# Fitting a minibinder to the loops of an NAD(P)H dehydrogenase

This site on an NAD(P)H dehydrogenase from Eubacteriaceae posed a mixed chemical problem. Two loops presented hydrophobic side chains and exposed glycine backbone, right beside a glutamate and the basic residues of a helix. A binder had to cover the nonpolar surface while accommodating the charges at its edge.

Target sequence: MMKNLLFVNACVRGSESRTKKLCDEFIKWLNNKEEYQIDECNLECEKITPMKSESLIRRNQLLEVEKYTDEMFIYAKKFAEADSIVVGAPYWDLSFPALIKVYFEAVSVCGITFQYGADGIPMGMCHAEKLYYVTSCGGFIGNFNFGYDYIKGLSMLYGIKNTEMIAAEGLDIIGMDVDAQMSKALERTKKL

Starting 64-residue minibinder: GLIFDKTLNKIEFSDFIEDAAYDPNYIVTPEYLGEDDDYYYWRFIFKDVKTGEITQELILVIKQ

All structures and changes in binding were computed, and none was checked by experiment. Each mutant carried one substitution in the incumbent, the best design at that point.

## 1. Phe13 to Thr

Phe13, on the binder's helix, lay against the target's Ile173, Gly175 and Met176. Threonine gave a predicted loss. The mutant could not be placed reliably, but a small polar side chain would probably cover this loop poorly.

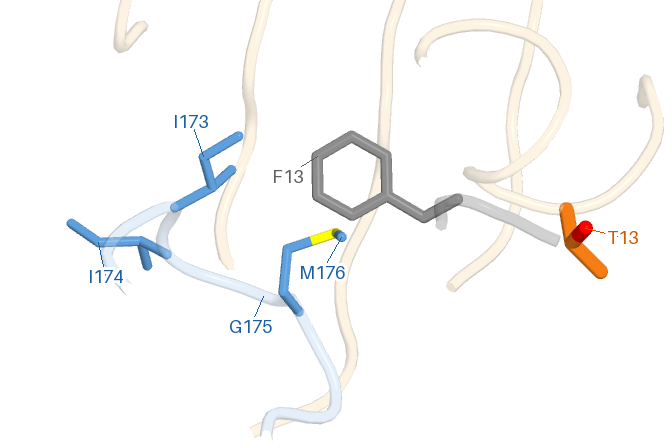
Phe13 to Thr, overlaid on the incumbent's pose near target residues Ile173 to Met176, with the old side chain gray, the new one orange and the target blue. In every panel, a dashed line is a polar contact in that particular model; the text follows the consensus of the predictions, so the two can differ.

## 2. Ile17 to Gln

One helical turn along, the binder's Ile17 bridged the two target loops at Phe140 and Ile173. Predicted affinity decreased with glutamine. No dependable complex emerged, though burying an amide between hydrophobic residues would plausibly be costly.

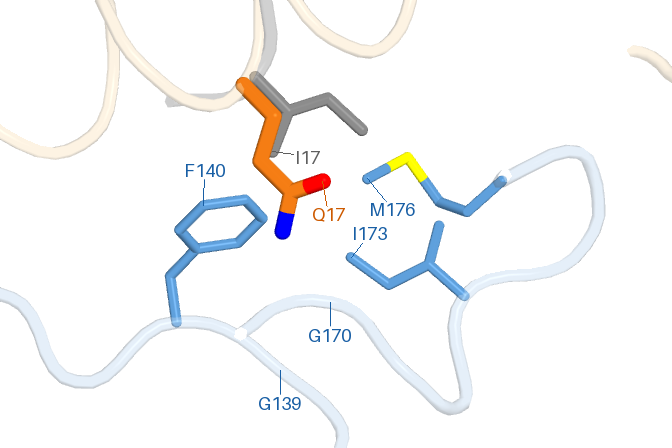
Ile17 to Gln, overlaid on the incumbent's pose near target Phe140, Ile173 and Met176.

## 3. Tyr32 to Ile

Tyr32, on the binder's second strand, rested on target Ile174. The isoleucine mutant was inferior by the score. Its binding geometry was uncertain; the shorter side chain may have failed to reach the loop.

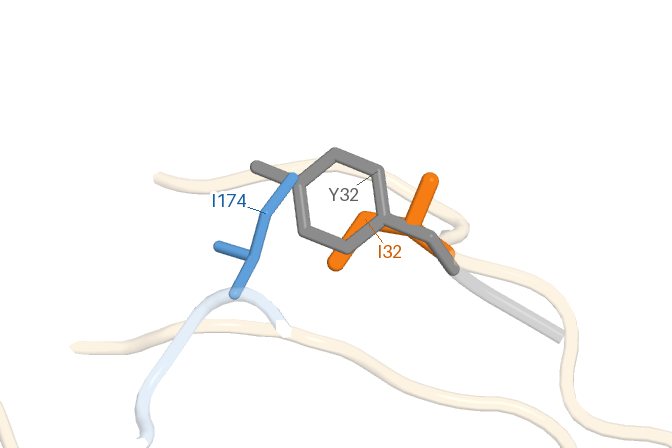
Tyr32 to Ile, beside target Ile174.

## 4. Lys10 to Glu

Lys10, early in the binder's helix, touched target Gly175. Reversing its charge was expected to reduce affinity. Repulsion from the target's nearby Asp177 was a possible cause, although there was no trustworthy model to show it.

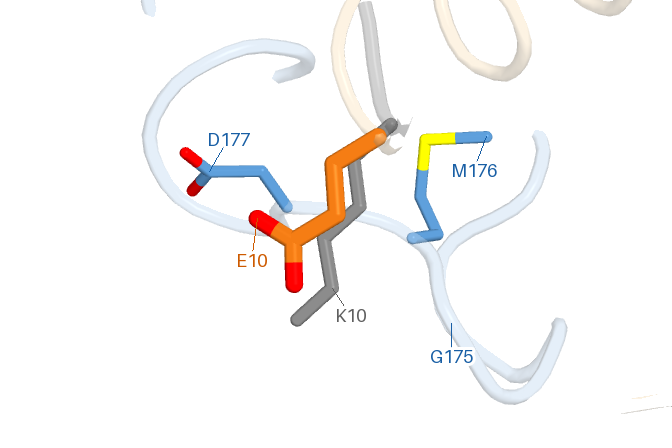
Lys10 to Glu, with target Gly175, Met176 and Asp177.

## 5. Trp42 to Leu

Trp42, on the binder's third strand, covered target Ile173 and Ile174 and hydrogen-bonded to the Ile174 backbone. Leucine brought a predicted loss. Its contacts were unresolved, but a smaller side chain with no hydrogen-bond donor presumably could not fill both roles.

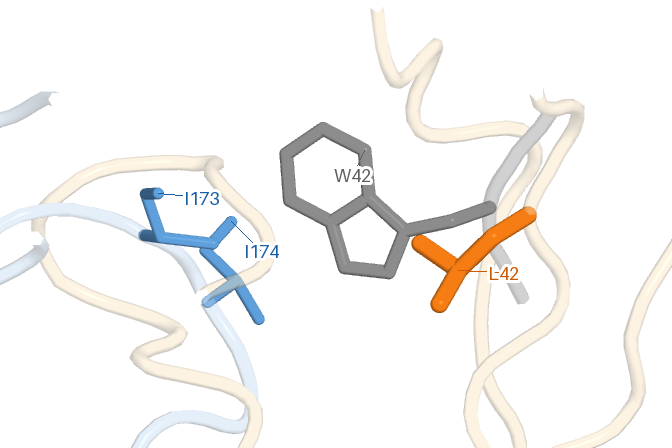
Trp42 to Leu, overlaid on the incumbent's pose near target Ile173 and Ile174.

## 6. Tyr40 to Phe

On the same strand, Tyr40 leaned against target Ile174 and Gly175. Removing its hydroxyl decreased predicted affinity. This suggested that the ring alone was insufficient, but without a reliable complex the hydroxyl's role stayed unexplained.

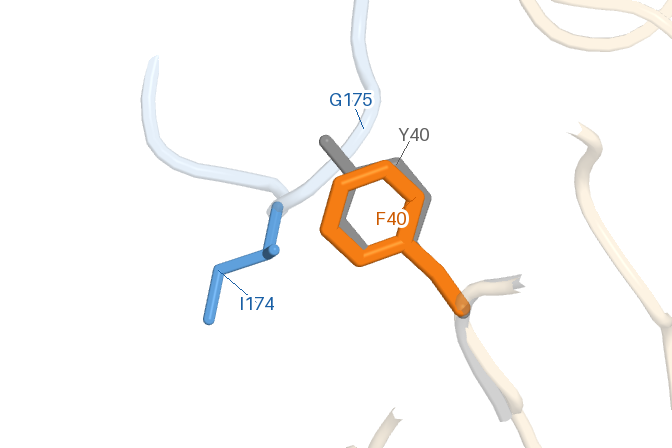
Tyr40 to Phe, beside target Ile174 and Gly175.

## 7. Phe13 to Tyr

This substitution added a hydroxyl to the binder ring that met target Ile173, Gly175 and Met176. The mutant was inferior by the score, leaving the starting design still the incumbent. Its placement was doubtful; perhaps the hydroxyl lacked room or a polar partner.

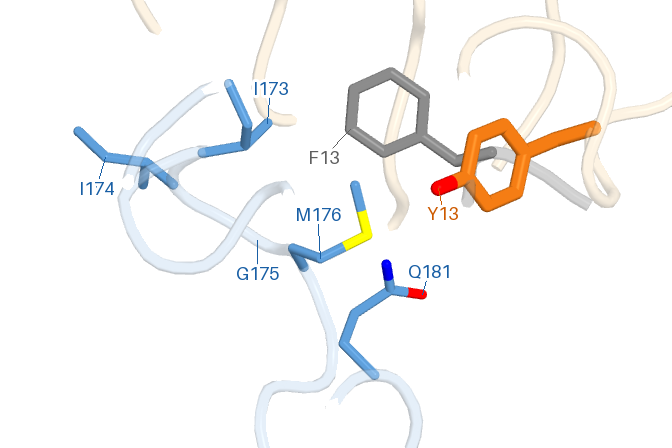
Phe13 to Tyr, with target Ile173 to Met176 and Gln181.

## 8. Ile17 to Leu

The binder's Ile17, in contact with target Phe140 and Ile173, was exchanged for its isomer. The predicted gain was large, and this mutant became the incumbent. Leu17 kept both contacts and also reached target Met176. Moving the branch away from the backbone probably improved the fit, and leucine generally suits a helix better.

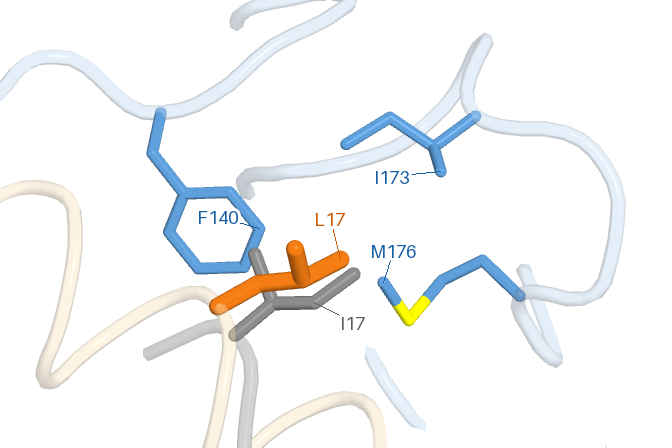
Ile17 to Leu, among target Phe140, Ile173 and Met176.

## 9. Tyr40 to Gly

Glycine removed the binder side chain that covered target Ile174 and Gly175. Predicted affinity decreased sharply. Gly40 made no lasting target contact, Phe13 left Gly175, Leu17 left Met176, and Trp42 lost its hydrogen bond. Although the binder's Lys10 gained a hydrogen bond to the Gly175 backbone, its Glu18 approached the like-charged target Glu169. Tyr40 thus appeared to support the interface beyond its own contacts.

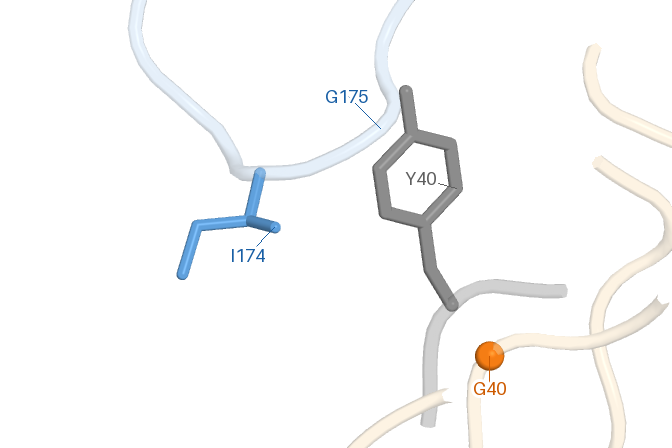
Tyr40 to Gly, beside target Ile174 and Gly175.

## 10. Lys10 to Ser

In the incumbent, Lys10 lay against target Gly175 and Asp177. Serine was expected to enhance affinity and was carried forward with Leu17. Ser10 only grazed Gly175, Met176 and Asp177, and Leu17 lost its Met176 contact, so the contacts did not explain the gain. A small neutral residue may have fitted beside the loop more easily than either lysine or glutamate.

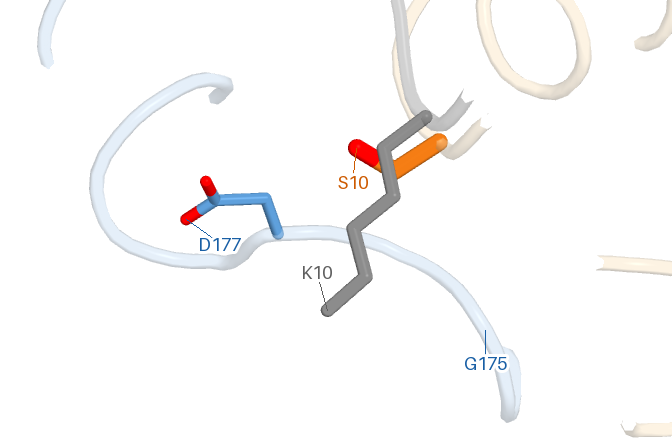
Lys10 to Ser, with target Gly175 and Asp177.

## 11. Ala21 to Met

Ala21, farther along the binder's helix, sat against target Phe140. Methionine produced a predicted loss. It still touched Phe140, while the binder's Tyr22 gained contact with that ring, Glu18 lost it, and Leu17 regained target Met176. The extra bulk seemed to rearrange the packing without improving it.

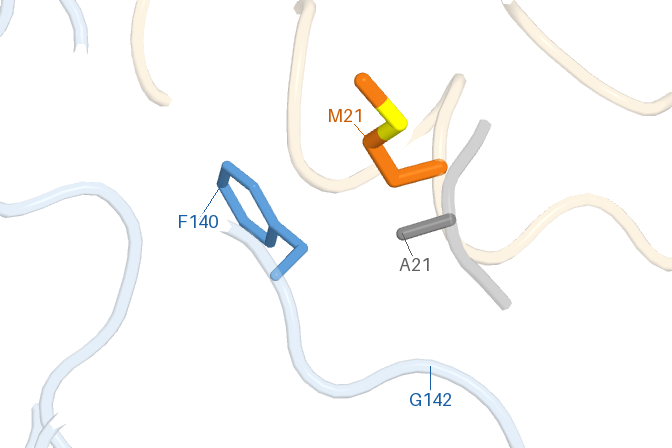
Ala21 to Met, near target Phe140 and Gly142.

## 12. Leu17 to Trp

The binder's Leu17 now touched target Phe140 and Ile173. Tryptophan was superior by the score and joined Ser10 in the incumbent. Trp17 held both contacts and recovered Met176, suggesting that the broad indole filled the hydrophobic space between the loops more completely.

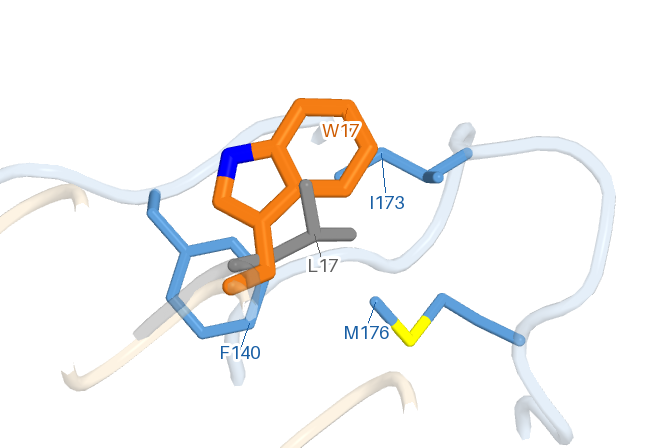
Leu17 to Trp, among target Phe140, Ile173 and Met176.

## 13. Phe13 to Leu

Next to Trp17, the binder's Phe13 still spanned target Ile173, Gly175 and Met176. Leucine caused a large predicted loss. It retained only Met176, and the binder shifted. Its Ser14 lost Met176, and its Glu18 lost both Phe140 and a salt bridge to target Lys184. New contacts, including a hydrogen bond from Tyr22 to target Arg188, apparently could not make up for the missing ring.

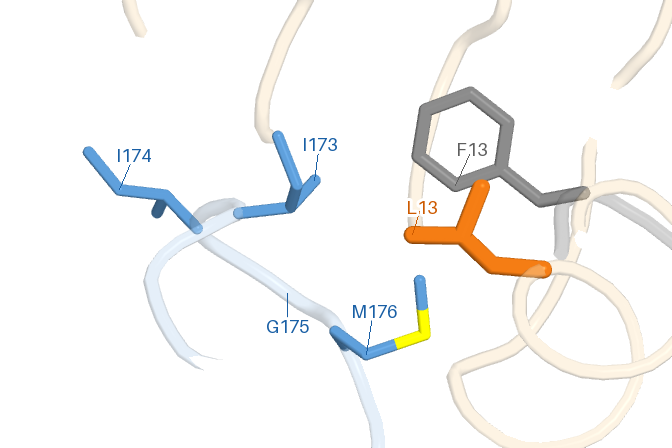
Phe13 to Leu, with target Ile173 to Met176.

## 14. Phe13 to Ile

Isoleucine replaced the same ring over target Ile173, Gly175 and Met176. Predicted affinity decreased steeply. Ile13 also reached only Met176, and the neighboring Trp17 lost contact with that residue. Hydrophobicity alone seemed inadequate here, probably because a flat ring lies better along the loop.

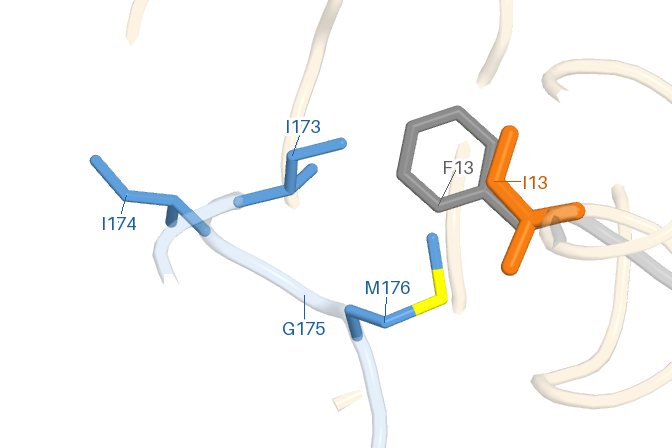
Phe13 to Ile, with target Ile173 to Met176.

## 15. Ser14 to Phe

Ser14, on the binder's helix, touched target Met176 and hydrogen-bonded to Gln181 and Lys184. Phenylalanine was expected to reduce affinity greatly. The ring touched all three, plus Phe140 and Glu169, but the hydrogen bonds disappeared, as did the salt bridge from the binder's Glu18 to Lys184. Broader packing was probably poor compensation for depriving polar groups of their partners.

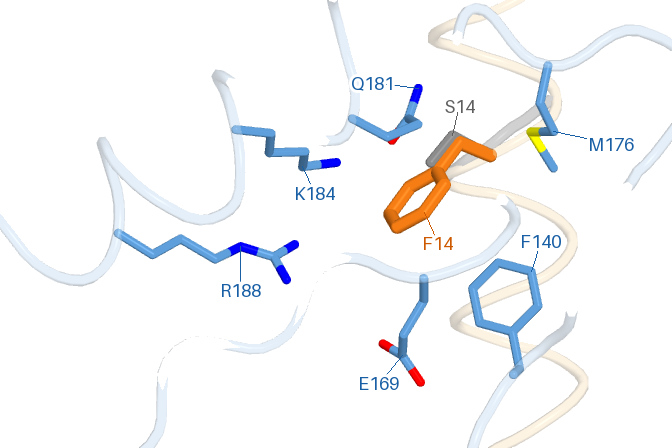
Ser14 to Phe, with target Phe140, Glu169, Met176, Gln181, Lys184 and Arg188.

## 16. Glu18 to Ile

From the binder's helix, Glu18 rested on target Phe140 and formed salt bridges with Lys184 and Arg188. The isoleucine mutant was far inferior by the score. It kept Phe140 but gave up the salt bridges, and the binder's Tyr22 no longer packed against target Glu169. The missing charge pairing was the likeliest cause.

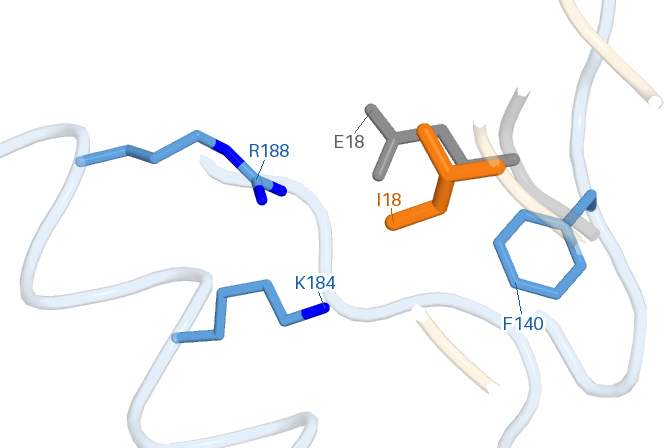
Glu18 to Ile, with target Phe140, Lys184 and Arg188.

## What this target wants from a binder

The best design was mutant 12, which differed from the start by Lys10 to Ser and Ile17 to Trp. It showed a large predicted gain over the start, and its interface was modelled with confidence.

Final sequence: GLIFDKTLNSIEFSDFWEDAAYDPNYIVTPEYLGEDDDYYYWRFIFKDVKTGEITQELILVIKQ

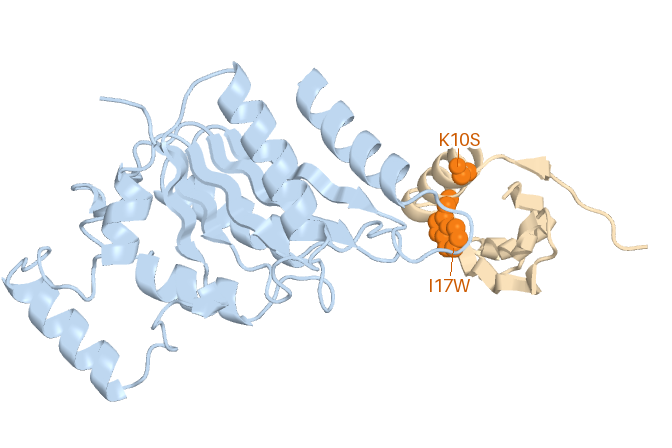
The final complex, with the target pale blue, the binder pale orange and the substituted Ser10 and Trp17 side chains as orange spheres.

The predictions favored a hydrophobic center on the binder's helix, facing target Phe140, Ile173 and Met176. At position 13, phenylalanine outranked threonine, tyrosine, leucine and isoleucine. Position 17 preferred a large nonpolar side chain, with leucine improving on isoleucine and tryptophan on leucine. On the binder's strands, the predictions favored keeping Tyr32, Tyr40 and Trp42 around target Ile174, including the Tyr40 hydroxyl and the Trp42 hydrogen-bond donor.

At the rim, they favored a small hydrogen-bonding Ser14 toward target Gln181 and Lys184, an acidic Glu18 toward Lys184 and Arg188, and small neutral residues at binder positions 10 and 21. They argued against a polar residue at 17, a long charged one at 10, added bulk at 14 or 21, and any trade of the rim's hydrogen bonds and salt bridges for more hydrophobic surface.